The BAG domain of mouse BAG family molecular chaperone regulator 4 poses a problem of mixed chemistry. At this mostly helical site, leucines, a phenylalanine, a tryptophan and a methionine lie among acidic residues and lysines. An antibody has to cover the greasy groups while accommodating charges of both signs.

Target sequence: SIKKIIHVLEKVQFLEQEVEEFVGKKTDKAYWLLEEMLTKELLELDSVETGGQDSVRQARKEAVCKIQAILEKLEKKG

Starting antibody Fv: VH: QVQLQESGPGLVKPSETLSLTCTVSGFSLSDFNLHWVRQAPGKGLEWLGVIIAFGRVYYNTPFTSRLTISVDTSKNQFSLKLSSVTAADTAVYYCARTLVTAIDHWGQGTLVTVSS VL: EIVLTQSPDFQSVTPKEKVTITCRASQSVGNYLHWYQQKPDQSPKLLIKHASLLMSGIPSRFSGSGSGTDFTLTINSLEAEDAATYYCQQDHGLLDTFGQGTKLEIK

Computed backbone of the complex, before any changes:
Amino acid sequence: SIKKIIHVLEKVQFLEQEVEEFVGKKTDKAYWLLEEMLTKELLELDSVETGGQDSVRQARKEAVCKIQAILEKLEKKG
Amino acid sequence: QVQLQESGPGLVKPSETLSLTCTVSGFSLSDFNLHWVRQAPGKGLEWLGVIIAFGRVYYNTPFTSRLTISVDTSKNQFSLKLSSVTAADTAVYYCARTLVTAIDHWGQGTLVTVSS
Amino acid sequence: EIVLTQSPDFQSVTPKEKVTITCRASQSVGNYLHWYQQKPDQSPKLLIKHASLLMSGIPSRFSGSGSGTDFTLTINSLEAEDAATYYCQQDHGLLDTFGQGTKLEIK
């Protein structure tokens, strides 16, 4: 479970960099690819089993919040 | 370590189907967009197509009737099939990946010769 | 189709000289223009993405500039190992395209 969250965060780190580099409009291919890929990572996190562990639950919550912030940033840039 | 490796027959007869497989390691196929690019001997790079997240494909216009790109995530493989080949399809074929834009990793390439 | 036209097709150059390669797109590609280096019998290698962002591990003598339709790759002090063919590529459109390539040789 923690390994899955770590893998998501590693991918999100690269996607965040792509959002920082994004220049364009919401109709651009790069915009909808980024939106789609970040949304896919949210779905991955939604499937993580916490097993009653507070550390896993907190890590998942923080990862979700991070991805949501990145998606908001992308929307504002588009 | 991210690796992509092409495999398939090096010789294909005209009118037959060219079939190649790209085996990947060090990343999950479902997290990246997966491309095929070719290069005829002594010529430039020619983009063939891509399969993106959720399985959508885009093919370069001259190939739309002949090209199929597919993925098998359980085998860490994606494939190219090009039907009705001619001598003009002789090339080095590369598999490649993008996260969003820009190809950051390429396979080593495999030469396919179309000859009788 | 977005056509990318590189100039020159070929250039014979002396080490330590500055080299400039241009890429012109038939319509705007924003900053979705990338540069690749290909040495003989090797796969292409990404040098610069998004017009000007130098990839990790690529020497600082390489730089890129431009946006929209006109792009430039610059090698500020050419080294012998830079002898290669250079391609621009766009992925702004649904269909990617490559320029025809620019071959650099060492005198």

All structures and outcomes here were computed rather than measured, so every statement about binding is a prediction from a modeled interface. Numbering is sequential along each chain, and antibody residues are marked heavy or light.

In the starting model, heavy Leu99 and Val100 of CDR-H3 covered hydrophobic parts of the target helices. Salt bridges joined heavy Asp31 to target Lys11 and Lys40, light Lys49 to target Glu18 and Glu21, and light Asp96 to target Lys29. Each trial modified the baseline, meaning the best design up to that point.

## Trial 1: A tyrosine in CDR-L1

With light Tyr32→Glu, computed binding went up sharply. The tyrosine had rested against target Ala30, whereas the glutamate only grazed it and formed no salt bridge. These contacts did not explain the gain, but the variant became the baseline.

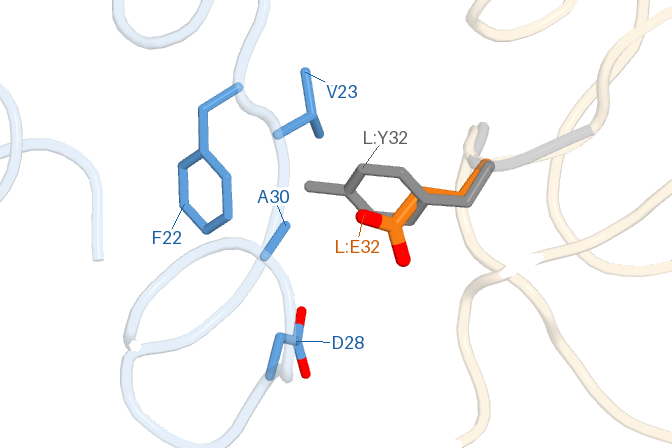
Light Tyr32→Glu, with the old side chain in gray, the new one in orange, and target Phe22, Val23, Asp28 and Ala30 in blue. Dashes in these pictures mark polar contacts in a single prediction; the text follows the consensus of the predictions, so the two can differ.

## Trial 2: A polar swap in CDR-L3

Light His92→Gln was predicted to be neutral. Both side chains only brushed target Asp28 and Lys29, suggesting that little depended on the choice between them. Heavy Tyr58 gained contact with target Trp32, to no evident benefit, and the baseline stayed.

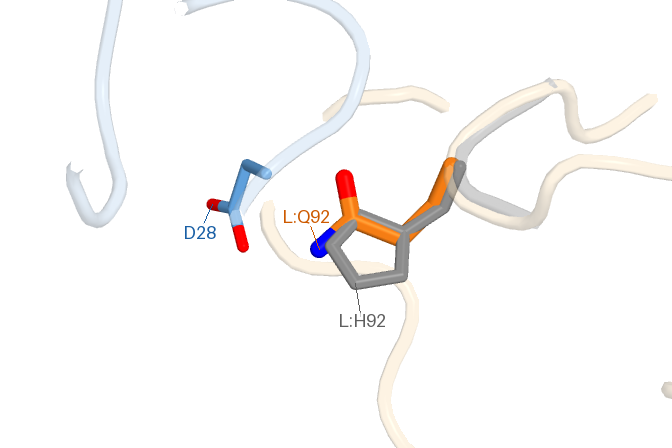
Light His92→Gln beside target Asp28.

## Trial 3: Two light-chain loops

Predicted affinity was lower for light Glu32→Tyr + light Leu53→Ile, and the pair was dropped. The tyrosine hydrogen-bonded to target Asp28 and the Val23 backbone, and lay against Asp28 and Ala30. In CDR-L2, isoleucine leaned on target Glu21 as leucine had.

Elsewhere, heavy Arg56 lost its baseline contact with target Trp32 and its salt bridge to target Glu36, while light His50 lost a hydrogen bond to target Glu21. Those losses may have outweighed the new bonds.

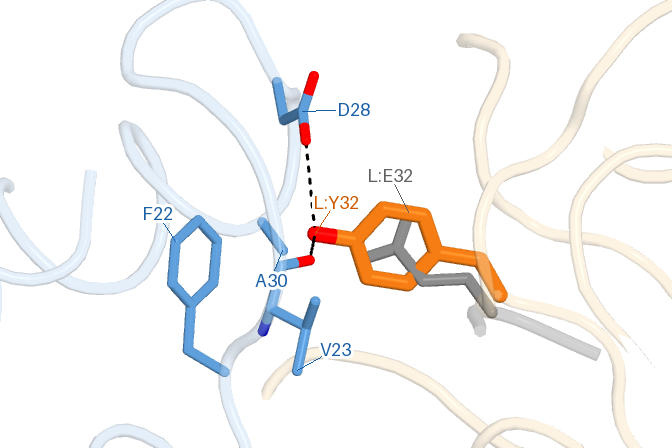
Light Glu32→Tyr with target Phe22, Val23, Asp28 and Ala30.

## Trial 4: A shorter side chain in CDR-L1

Light Asn31→Ser was predicted to destabilize the complex and was not kept. Asparagine had just reached target Glu21 and Val23, but serine made no lasting contact. Light His50 also came away from target Glu21, and light Glu32 sat near target Asp28, where the two negative charges probably repelled each other.

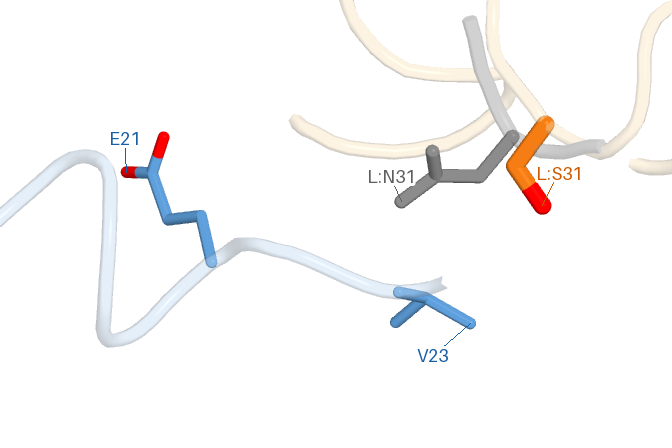
Light Asn31→Ser with target Glu21 and Val23.

## Trial 5: CDR-H3 and the light chain

Heavy Ala102→Gly + light Gly30→Ser + light Glu32→Tyr + light Leu53→Ile sent computed binding far down, leaving the baseline in place. Heavy position 102 stayed off the target, the serine skimmed target Val23, and the isoleucine maintained contact with target Glu21. The tyrosine bonded to the target's Val23 backbone but not to Asp28.

Heavy Ser30 lost its backbone hydrogen bond to target Lys40, while heavy Leu99 gained contacts with target Lys11 and Met37. The interface appeared to have shifted, though no single change could be blamed.

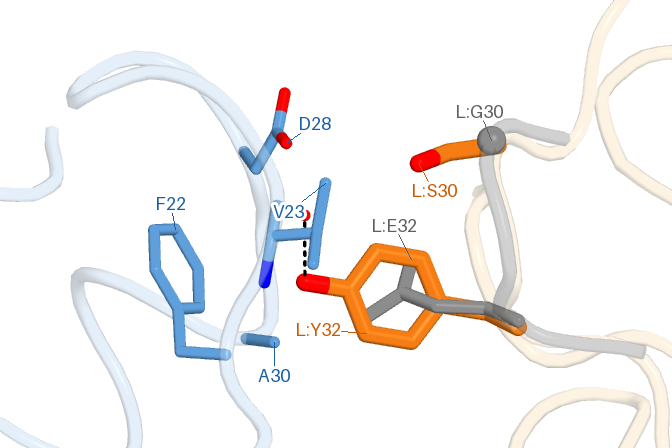
Light Glu32→Tyr + light Gly30→Ser with target Phe22, Val23, Asp28 and Ala30.

## Trial 6: A hydroxyl on each chain

Heavy Ala53→Thr + light Glu32→Tyr left predicted affinity about level. In CDR-H2, alanine had scarcely reached target Met37, whereas threonine pressed against it and hydrogen-bonded to target Glu36. The tyrosine bonded to target Val23 and Asp28. However, light His50 let go of target Glu21, possibly offsetting these additions. Neither change was carried forward.

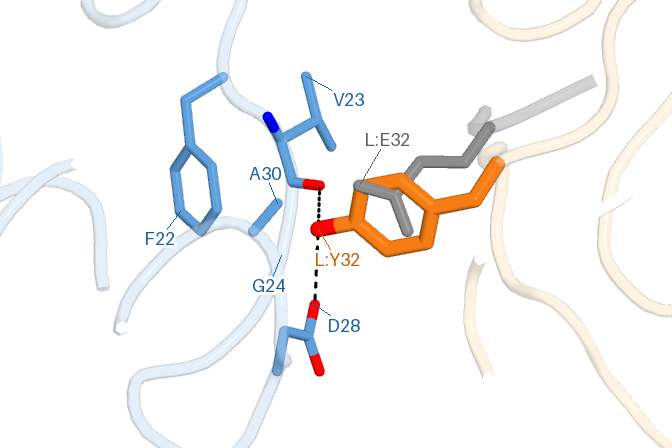
Light Glu32→Tyr with target Phe22, Val23, Gly24, Asp28 and Ala30.

## Trial 7: Relocating a positive charge

Light Lys49→Asn + light His92→Lys was predicted to be strongly deleterious and was discarded. The complex could not be modeled reliably, so its new contacts were unknown. Removing the framework lysine that paired with target Glu18 and Glu21 was a plausible cause. So was adding a lysine near target Lys29, and the trial could not separate the two.

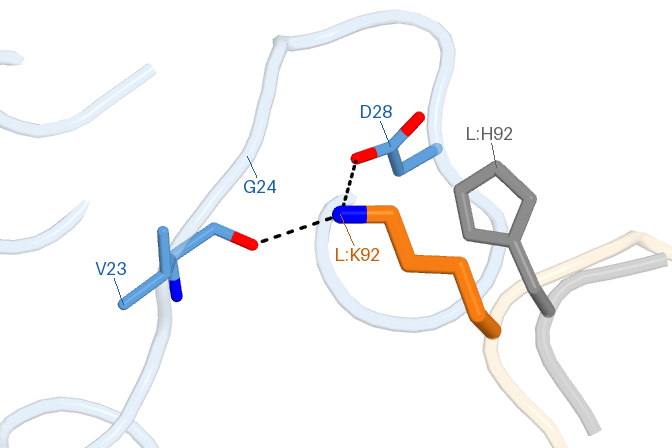
Light His92→Lys with target Val23, Gly24 and Asp28.

## Trial 8: CDR-H1 and CDR-H2

For heavy Asn33→Lys + heavy Phe54→Ile, predicted affinity was much lower, and the baseline held. Asparagine had lightly touched target Leu33 and Met37, while lysine brought a positive charge close to target Lys29. The phenylalanine ring had lain against target Glu36 and Lys40, but isoleucine found no stable partner. Light His50 also lost its hold on target Glu21. Repulsion and lost packing may both have contributed.

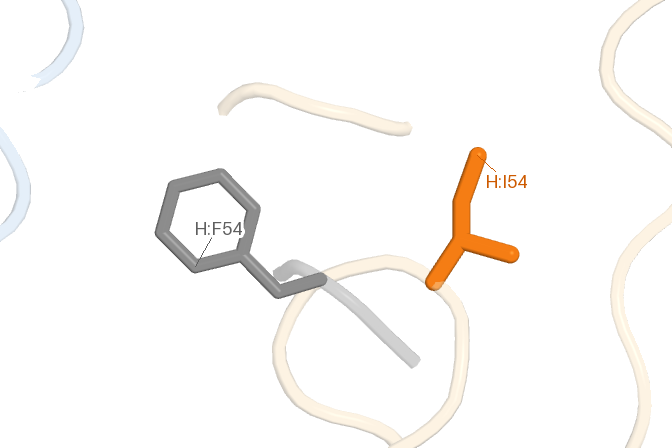
Heavy Phe54→Ile, with the old binder overlaid on the new pose and no target residue near enough to draw.

## Trial 9: Conservative swaps on both chains

Computed binding went down with heavy Val57→Leu + heavy Thr98→Ser + heavy Ala102→Gly + light Asn31→Ser, so all were set aside. None of these heavy positions engaged the target before or after, although heavy Phe54 moved from target Lys40 to Trp32 and Leu33. As in trial 4, light Ser31 was out of contact and light His50 left target Glu21, which suggested a shared cause.

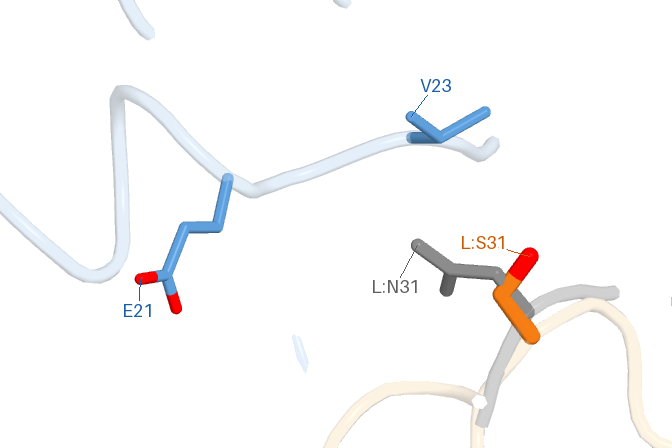
Light Asn31→Ser near target Glu21 and Val23.

## Trial 10: Serine and isoleucine

Light Gly30→Ser + light Leu53→Ile was predicted to stabilize the complex slightly, and both entered the baseline. Glycine had made no consistent contact, whereas serine hydrogen-bonded to the backbone of target Val23. Since isoleucine simply preserved the packing against target Glu21, the new bond was the likelier contributor, though it was not tested alone.

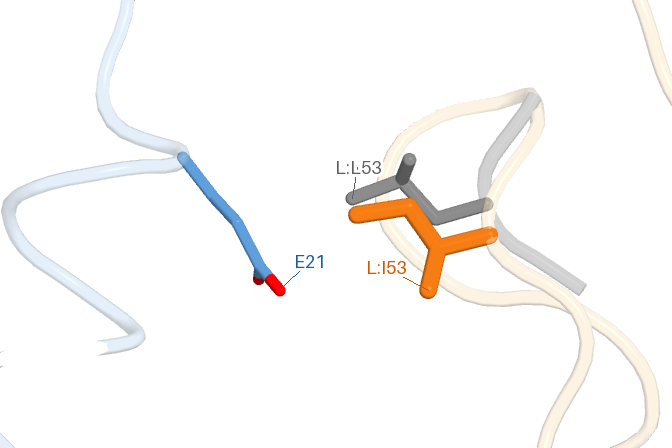
Light Leu53→Ile beside target Glu21.

## Trial 11: CDR-H3 and CDR-L1

Heavy Thr98→Ser + light Glu32→Tyr gave far lower predicted affinity and was rejected. Heavy position 98 remained out of contact. The tyrosine met target Ala30 and bonded to the Val23 backbone, but light Ser30 lost its own bond there. Heavy Ser30 and Phe54 also released target Lys40, so the variant seemed to trade one bond for another while giving up ground elsewhere.

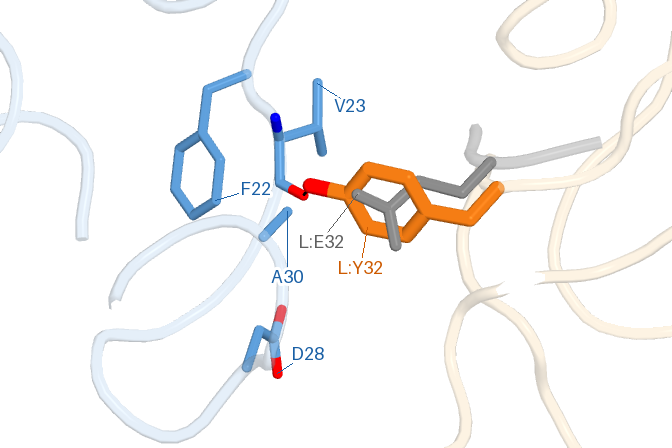
Light Glu32→Tyr among target Phe22, Val23, Asp28 and Ala30.

## Trial 12: CDR-H2 and the light chain

Heavy Ile52→Asp + light Asn31→Ser + light Glu32→Tyr + light Met55→Gln was predicted to be beneficial and became the baseline. The tyrosine bonded to target Asp28 and the Val23 backbone and packed against Asp28 and Ala30. Heavy Ile52 had covered target Trp32 and Leu33. Aspartate merely grazed Leu33, but light Leu94 picked up Trp32.

Light position 31 lost its contacts with target Glu21 and Val23, light Ser30 and His50 lost hydrogen bonds, and light position 55 stayed off the target. With so many losses, the contacts did not fully explain the gain, and the credit belonged to the set.

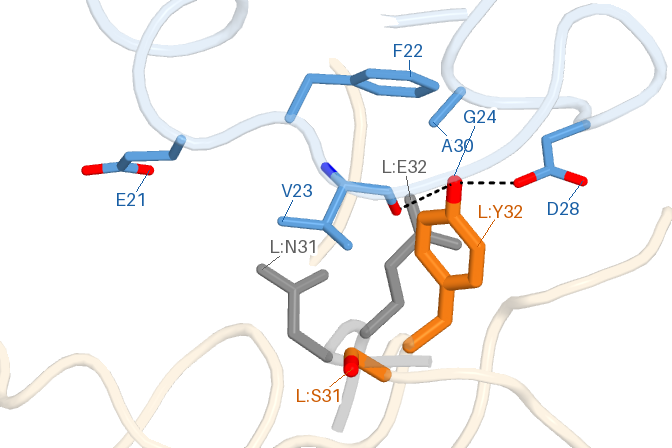
Light Glu32→Tyr + light Asn31→Ser with target Glu21, Phe22, Val23, Gly24, Asp28 and Ala30.

## Trial 13: A glycine in CDR-L3

After light Gly93→Thr, computed binding went down slightly, so glycine stayed. The backbone hydrogen bond to target Lys29 survived, and light Leu94 even gained contact with that lysine. The contacts offered no clear reason for the dip.

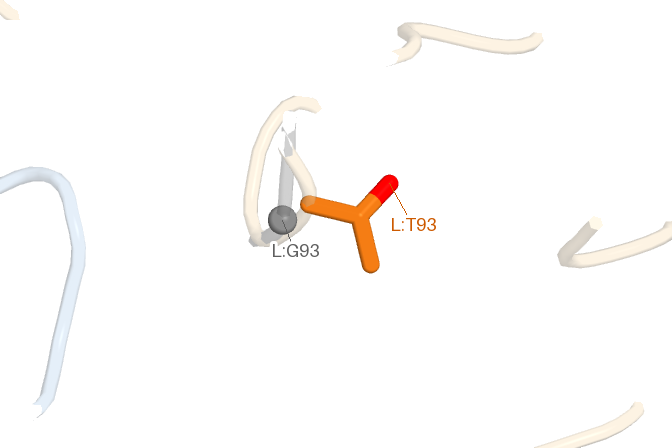
Light Gly93→Thr, with no target residue close enough to show.

## Trial 14: Serine and leucine

Heavy Thr98→Ser + light Ile53→Leu was predicted to be neutral and was not adopted. Heavy position 98 again lacked a target partner, either isomer at light position 53 rested on target Glu21, and heavy Phe54 added contact with target Leu33.

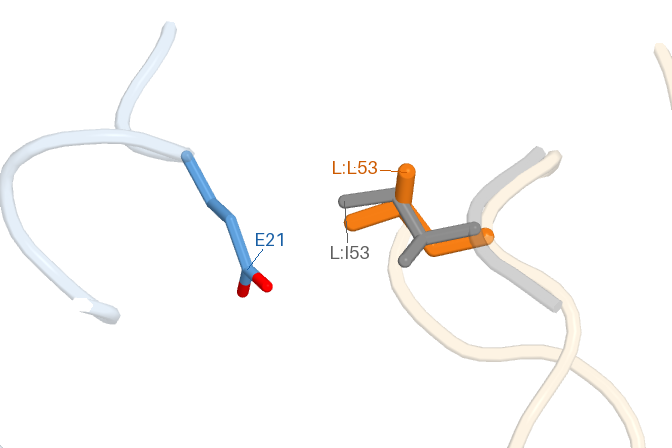
Light Ile53→Leu beside target Glu21.

## What the predictions favor

The best design came from trial 12, with far higher predicted affinity than the start and a confidently modeled interface. It carried heavy Ile52→Asp + light Gly30→Ser + light Asn31→Ser + light Leu53→Ile + light Met55→Gln, with light Tyr32 restored.

Final sequence: VH: QVQLQESGPGLVKPSETLSLTCTVSGFSLSDFNLHWVRQAPGKGLEWLGVIDAFGRVYYNTPFTSRLTISVDTSKNQFSLKLSSVTAADTAVYYCARTLVTAIDHWGQGTLVTVSS VL: EIVLTQSPDFQSVTPKEKVTITCRASQSVSSYLHWYQQKPDQSPKLLIKHASILQSGIPSRFSGSGSGTDFTLTINSLEAEDAATYYCQQDHGLLDTFGQGTKLEIK

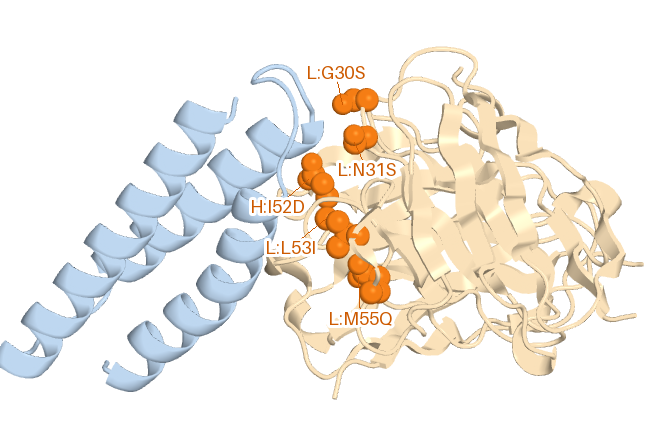
The final complex, with the target in pale blue, the binder in pale orange, and side chains that differ from the start as orange spheres.

The predictions favor hydrophobic cover combined with matched charges. Heavy Leu99 and Val100, never varied, covered target Phe14, Leu15, Ala30 and Leu34, while aromatic heavy Phe54 lay across target Glu36, Met37 and Lys40. Acidic heavy Asp31 and light Asp96 met the target's lysines, and basic light Lys49 and heavy Arg56 met its glutamates. Light position 53 accepted leucine or isoleucine, and light position 93 slightly preferred glycine to threonine.

Light position 32 depended on context. Glutamate won the only isolated comparison, while tyrosine fared best when it bonded to both target Val23 and Asp28, though even that did not guarantee a gain.

The predictions argue against losing light Lys49 or heavy Phe54 and against placing lysine near target Lys29, although these were tested only in pairs. They also discourage adding hydrogen bonds at the expense of established contacts, especially those to target Lys40.